Fitting a nanobody to the loops of a cupin protein

How do you get a grip on a surface made mostly of loops? Our site, on a cupin domain-containing protein from Actinomycetota, is rich in proline, which offers nonpolar surface but no backbone NH for hydrogen bonding. Beside the loops runs a short, largely polar strand, so a nanobody has two kinds of chemistry to satisfy. Every structure and binding verdict here comes from computation, with no experiment behind it.

Here is the target: MSPVVPIAARRRHETPAGVMTTLASPTLGATTRLSLWEVAMAAGASGPLHTIDSEQIWTLFEGEIAITVGERREVLRPGDTLAVAGGVGRQVQATTDARLLVCGNGDAVASVPGQPTPLGTPPWIA

And here is the starting nanobody: QVQLQESGGGLVQAGGSLKLSCTASGLTSSLSAMGWFRQIARKKREFVASINLANGKTNYLDSVKGRFIISRDDAKNTLYLQMNSLKPEDTAVYYCAAALFADARLSEGQILYWGQGTQVTVSS

Predicted starting complex, target first:
Amino acid sequence: MSPVVPIAARRRHETPAGVMTTLASPTLGATTRLSLWEVAMAAGASGPLHTIDSEQIWTLFEGEIAITVGERREVLRPGDTLAVAGGVGRQVQATTDARLLVCGNGDAVASVPGQPTPLGTPPWIA
Amino acid sequence: QVQLQESGGGLVQAGGSLKLSCTASGLTSSLSAMGWFRQIARKKREFVASINLANGKTNYLDSVKGRFIISRDDAKNTLYLQMNSLKPEDTAVYYCAAALFADARLSEGQILYWGQGTQVTVSS
Repeated sequence: MSPVVPIAARRRHETPAGVMTTLASPTLGATTRLSLWEVAMAAGASGPLHTIDSEQIWTLFEGEIAITVGERREVLRPGDTLAVAGGVGRQVQATTDARLLVCGNGDAVASVPGQPTPLGTPPWIA
Repeated sequence: QVQLQESGGGLVQAGGSLKLSCTASGLTSSLSAMGWFRQIARKKREFVASINLANGKTNYLDSVKGRFIISRDDAKNTLYLQMNSLKPEDTAVYYCAAALFADARLSEGQILYWGQGTQVTVSS
């Protein structure tokens, strides 16, 4: 069995906010700590406001997004990279059709501000 | 914030049918999946059926496959569970559930919003 995760083996999850495709994770390619996934968003799509309990790196390679991180709004263009601290509220909006790459901890736990129960690890991260 | 309100429960003879409804209100555009769980008396709440809100993919508890049909009316923000060929073992409180970061395969830990529940009683 090749250690390479071929494109055909990628795991895909569809949500109204976008399509998440896992490239590597603890359950895909046997990483010990990190997950790498792609996010594809249609123009005008918006994700939910949420937190992740650990750091993520976001890199945009197609289109344009706006991401609200805490009280700051950042616009990313192709080639831009943003580090998002754990515990900070975030919400993503796609201005155009957009594709971005995200790296973070494979055991990351998502939560919604104002809700007491954490939501566990999103399936595209795990 | 999302509020979920179930209806349609009641008493039915074995072999009969019921249709449950769940109307969602509030900030529903962020939900990724909805579904039904049930609690049989003195047991843990168990998954029954779910639907992915982006693509309509469904998933069912094995014991209800072919008897229960989950569906949604997007215009009314209403989730349905058509329950056919009901058995006494289906007697339970049925809960509507909604999730933010889930695929069609729902687990209880992924549920952000619950309804108050509606009783279904199947007599032999």

Residues are numbered sequentially along each chain, without an antibody scheme. Mutations are always in the nanobody, and each mutant is compared with the parent, the best design so far.

We begin with Ser30Asp+Asn52Tyr. In CDR1, Ser30 rests on target Pro48, while in CDR2, Asn52 hydrogen-bonds to the backbone of target Glu14. The calculation strongly disfavors the pair, and no reliable complex emerges. Losing the backbone bond could be responsible, but we cannot separate that from the added charge.

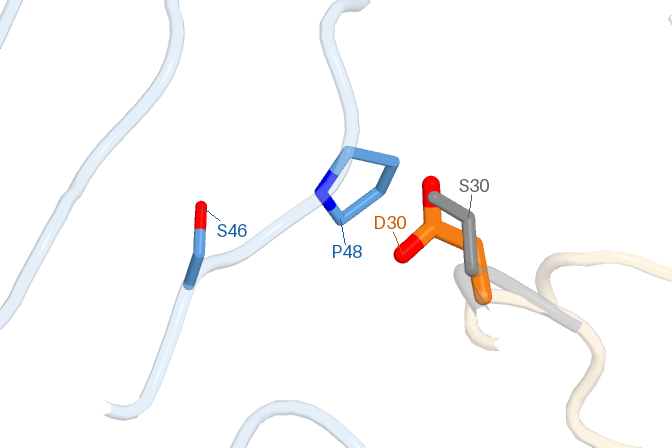
Ser30Asp near target Ser46 and Pro48, with the old side chain gray, the new one orange and target residues blue. These views use one predicted model apiece and draw its polar contacts as dashes; the text goes by what most predictions agree on, which may be fewer bonds.

Gly109Arg+Leu112Phe takes us to CDR3. Gly109 grazes target Pro118 and Leu119, and Leu112 lies against target Val112, Gln115 and Leu119. The predicted effect is sharply negative, and the nanobody's placement becomes uncertain. Both replacements add bulk, which these loops may not accommodate.

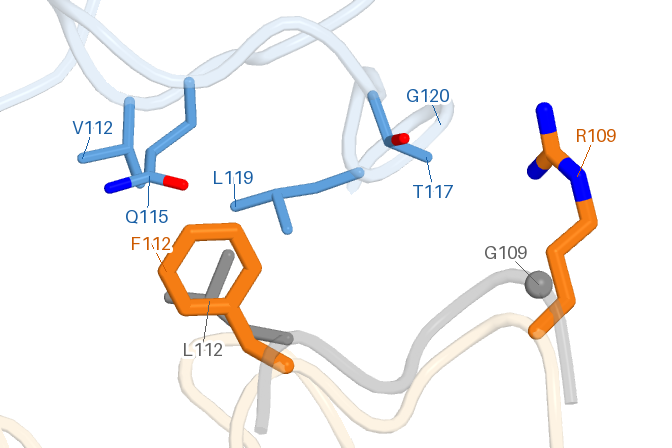
Gly109Arg+Leu112Phe with target Val112, Gln115 and Leu119.

In Leu31Arg+Leu100Asn, the first leucine only brushes target Pro16, while the second, in CDR3, contacts target Pro48 and Leu119. This mutant is predicted to weaken binding greatly. There is no dependable structure to inspect, though a polar amide seems a poor partner for that nonpolar patch, and the arginine may contribute too.

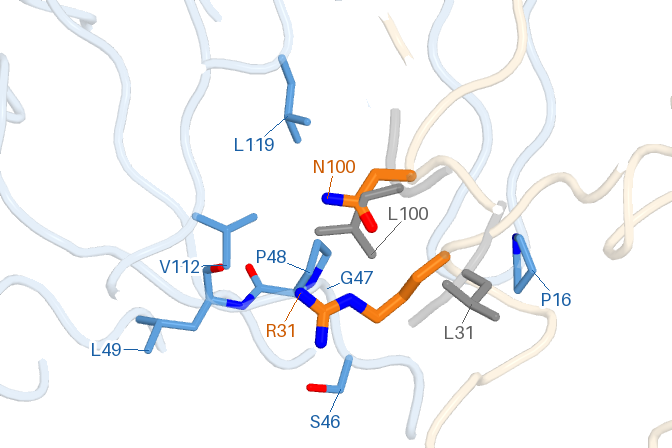
Leu31Arg+Leu100Asn laid onto the parent's pose, near target Pro16, Pro48 and Leu119.

Now take Asn52Arg alone, replacing the amide that bonds to the target's Glu14 backbone. It is heavily disfavored by the calculation, which settles on no convincing pose. You might expect arginine to pair with glutamate, but the position apparently suits a short side chain that can meet the main chain.

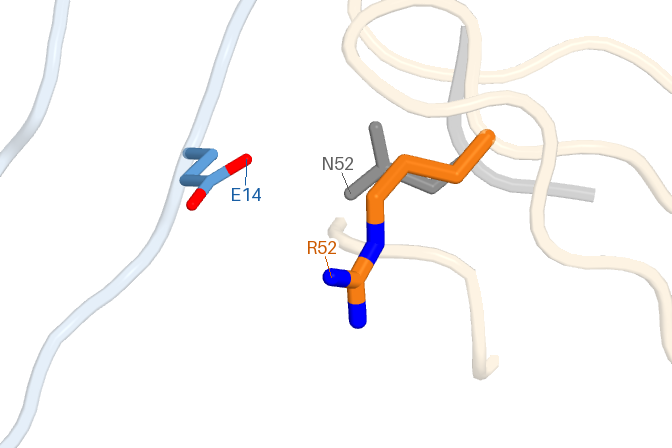
Asn52Arg beside target Glu14.

Leu112Ala trims the side chain lying against target Val112, Gln115 and Leu119. This is predicted to strengthen binding. Alanine keeps only the Leu119 contact, so fewer contacts can make a better design; perhaps leucine crowds the loop. We carry this mutation forward.

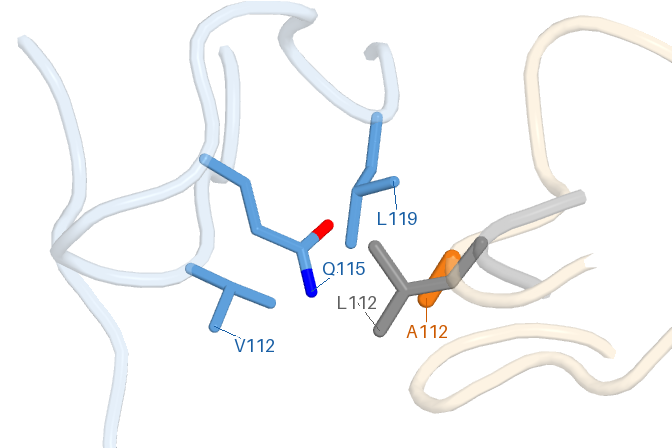
Leu112Ala with target Val112, Gln115 and Leu119.

Next comes Leu100Val+Ile111Val. In the current parent, Leu100 leans on target Pro48, and Ile111 just reaches target Leu119. The calculation favors this mutant, making it the new parent. Val100 touches both Pro48 and target Val112, while Val111 stays peripheral. Elsewhere, the nanobody's Phe101 gains target Val112, Asp103 forms a hydrogen bond to target His13, and Tyr113 settles against target Gln115. The smaller side chains may let CDR3 seat more closely, though neither can take sole credit.

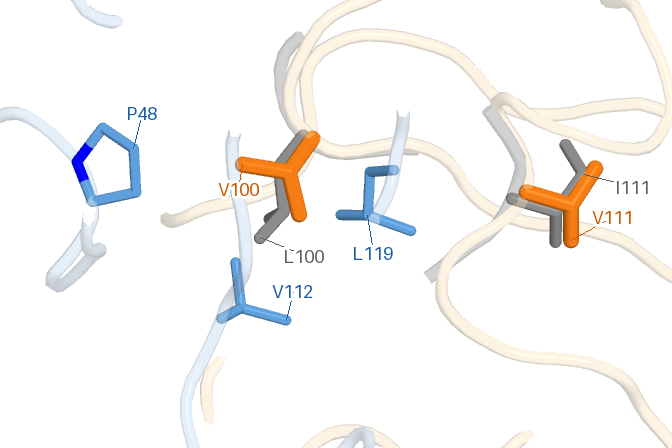
Leu100Val+Ile111Val with target Pro48, Val112 and Leu119.

Consider Phe101Tyr+Ala112Val. Phe101 nestles among target Pro48, His50, Ala110, Val112, Leu119, Pro122 and Trp124, and Ala112 touches target Leu119. Predicted binding falls steeply, with no trustworthy arrangement of the chains. Burying a hydroxyl in a largely nonpolar pocket could be costly, as could restoring bulk at nanobody position 112.

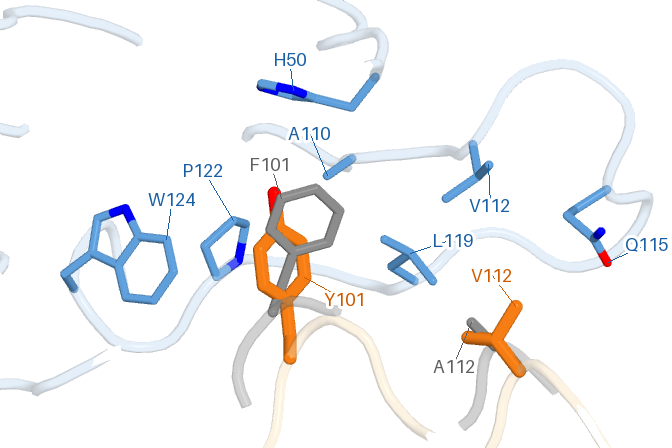
Phe101Tyr+Ala112Val among target His50, Val112, Leu119, Pro122 and Trp124.

Asn55Tyr+Tyr113Asn alters a CDR2 residue that hydrogen-bonds to target Glu14 and a CDR3 ring that rests on target Gln115. Here the predicted effect is strongly negative, and the docking is unresolved. Either lost interaction might explain it.

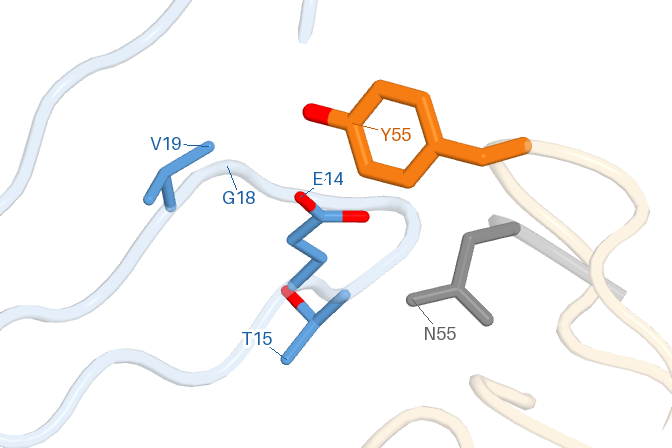
Asn55Tyr near target Glu14 and Thr15.

With Gly109Ile+Ala112His, we enlarge a glycine that skims target Pro118 and Leu119 and an alanine that touches the same leucine. The pair is predicted to diminish binding severely. His112 keeps that contact and adds a hydrogen bond to the Leu119 backbone, while Ile109 finds no lasting partner. Val100 gains target Leu119 and Asp103 gains target Pro123, but Val100 and Phe101 both lose target Val112, and the bond from Asp103 to target His13 disappears. CDR3 seems to shift, at a cost the new contacts cannot repay.

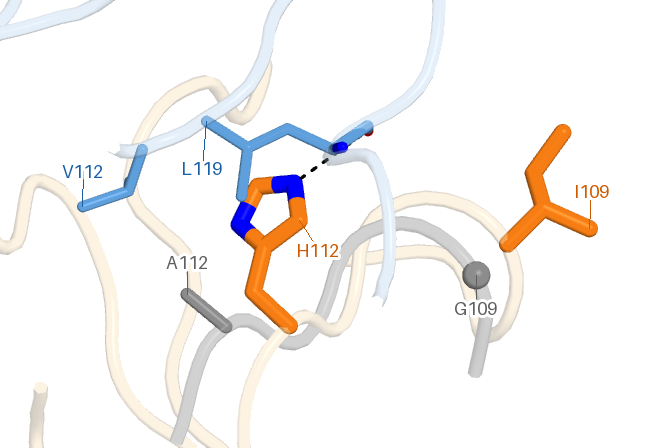
Gly109Ile+Ala112His beside target Val112 and Leu119.

Val100Leu+Tyr113Met changes the valine spanning target Pro48 and Val112, along with the tyrosine on target Gln115. It is disfavored by the calculation. Leu100 retains only Pro48, Met113 hardly reaches Gln115, and Phe101 loses target Val112. This fits the idea that valine at 100 helps seat the loop, although the missing ring may also matter.

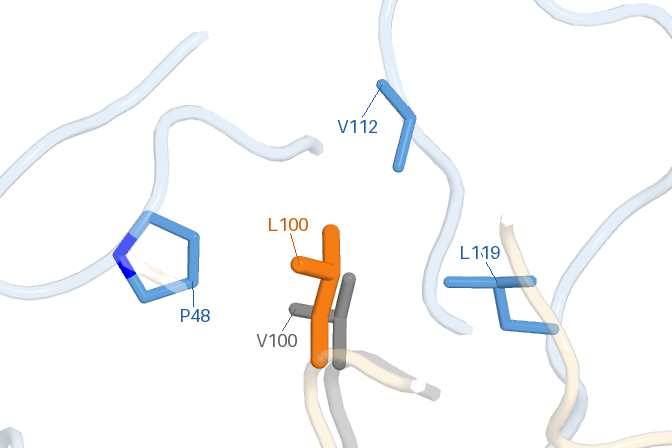
Val100Leu with target Pro48, Val112 and Leu119.

What about Leu53Tyr, at a CDR2 position that only glances off target Pro16? It is predicted to weaken binding substantially. Tyrosine makes the same faint contact, so the contacts leave this result unexplained.

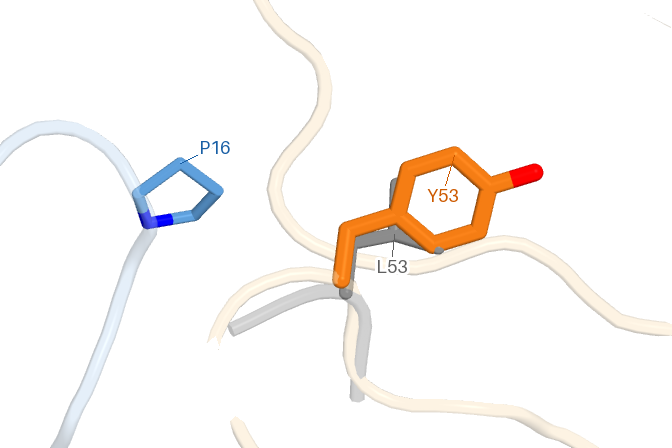
Leu53Tyr near target Pro16.

Val100Trp+Asp103Leu replaces the valine on target Pro48 and Val112 and the aspartate that touches and hydrogen-bonds to target His13. The calculation comes out firmly against it and yields no credible complex. Tryptophan may be too large for the space, and leucine's side chain cannot make that bond.

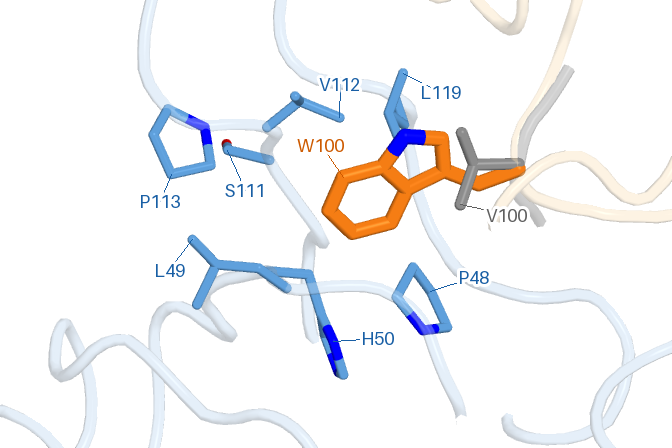
Val100Trp among target Pro48, His50, Val112 and Leu119.

In Ser32Asp+Asp103Glu, the CDR1 serine sits on target Thr15, and the aspartate is again the partner of target His13. We see a large predicted loss of binding. Asp32 stays on Thr15, and Glu103 touches His13 and target Pro123 but lacks the hydrogen bond. Ser29 replaces Ser30 on target Pro48, the Ala112 backbone bonds to target Gln115, and Phe101 loses target Val112. Glutamate's extra carbon may spoil the geometry, or the new charge at 32 may be unwelcome.

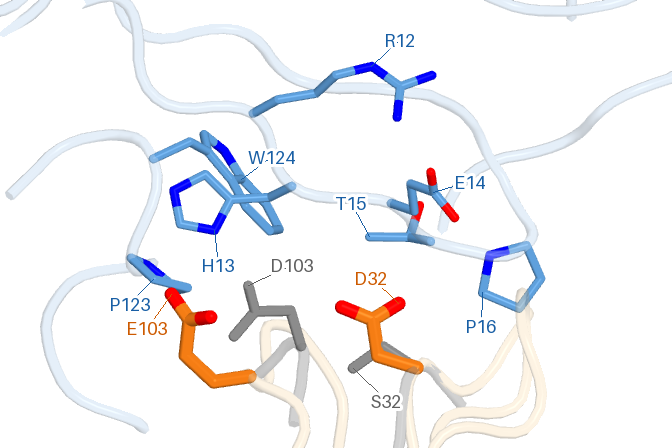
Ser32Asp+Asp103Glu with target His13, Thr15 and Pro123.

Thr28Val+Ser30Asp acts on CDR1, where Thr28 has no persistent target contact and Ser30 rests on target Pro48. This is predicted to boost binding, and it becomes the parent. Val28 still makes no stable contact and Asp30 stays on Pro48, so the contacts offer no explanation. Since Asp30 is tolerated here, suspicion for our first mutant's result shifts toward Asn52Tyr.

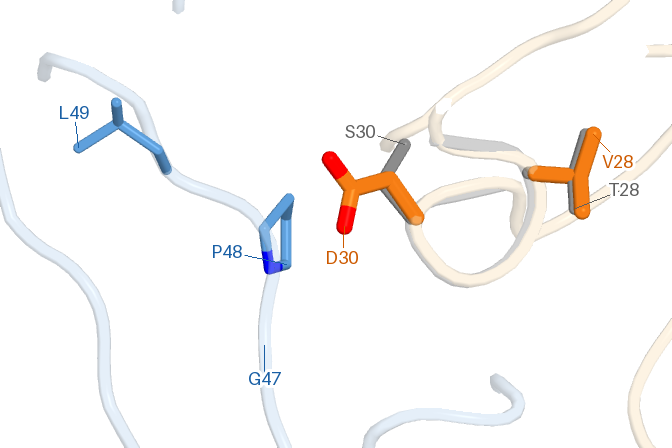
Thr28Val+Ser30Asp near target Gly47, Pro48 and Leu49.

Asp30Tyr+Phe101Trp swaps the aspartate on target Pro48 and the ring in the pocket by target His50 and Trp124. The mutant is strongly disfavored by the calculation, with its pose left in doubt. An indole could overfill the pocket, though we cannot clear the tyrosine of blame.

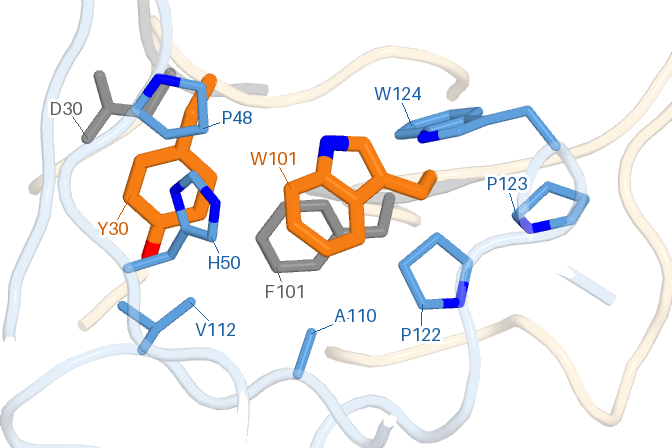
Asp30Tyr+Phe101Trp with target Pro48, His50, Pro122 and Trp124.

Phe101Val changes only that pocket-filling ring. The predicted effect is large and negative, and no well-defined complex remains. This isolates the importance of Phe101: valine is also nonpolar, but presumably too small to reach the pocket's walls.

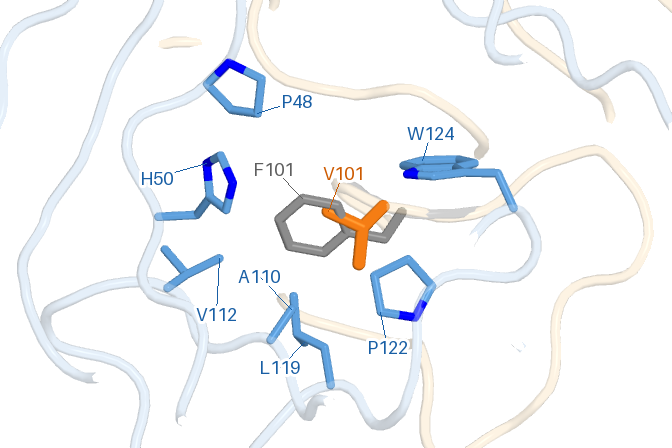
Phe101Val among target Pro48, His50, Val112, Leu119 and Trp124.

Val111Phe enlarges a residue in marginal contact with target Leu119. It is predicted to diminish binding greatly. The ring finds no consistent partner, even as the nanobody's Gln1 meets target Gly114 and the Ala112 backbone bonds to target Gln115. The contacts do not account for the loss, though the ring might disturb the shape of CDR3.

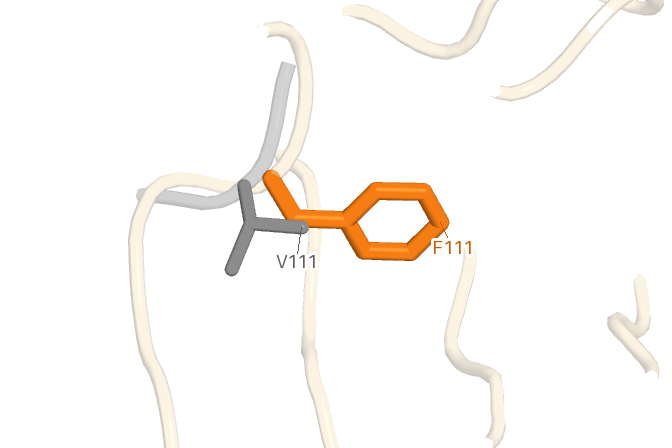
Val111Phe, with no target residue close enough to be drawn.

The best design therefore carries Thr28Val+Ser30Asp+Leu100Val+Ile111Val+Leu112Ala. The calculation favors it over the start by a wide margin and models its interface with confidence.

Its sequence is: QVQLQESGGGLVQAGGSLKLSCTASGLVSDLSAMGWFRQIARKKREFVASINLANGKTNYLDSVKGRFIISRDDAKNTLYLQMNSLKPEDTAVYYCAAAVFADARLSEGQVAYWGQGTQVTVSS

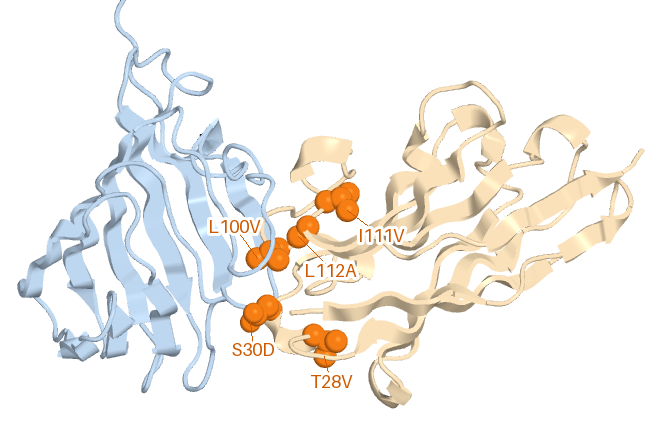
The whole final complex, with the target pale blue, the nanobody pale orange and side chains that differ from the start as orange spheres.

So what does this target want? The predictions favor phenylalanine at nanobody position 101, filling the pocket around target Pro48, His50, Pro122 and Trp124. They favor compact nonpolar residues around it: valine at 100 against target Pro48 and Val112, valine at 111, and alanine at 112 against target Leu119. Along the strand, they favor short polar side chains, with Asn52 and Asn55 bonding to target Glu14 and Asp103 to target His13. The favored design also keeps Ser32 on target Thr15, Ala54 against target Glu14 through Pro16, Asp30 on target Pro48 and Tyr113 on target Gln115, although none of these is tested alone.

The predictions argue against shrinking Phe101, putting a long side chain at 52, or adding aromatic bulk at 53 or 111. With less certainty, because those mutations come in pairs, they also discourage enlarging positions 100, 101 and 109 or giving up the hydrogen bonds from 55 and 103.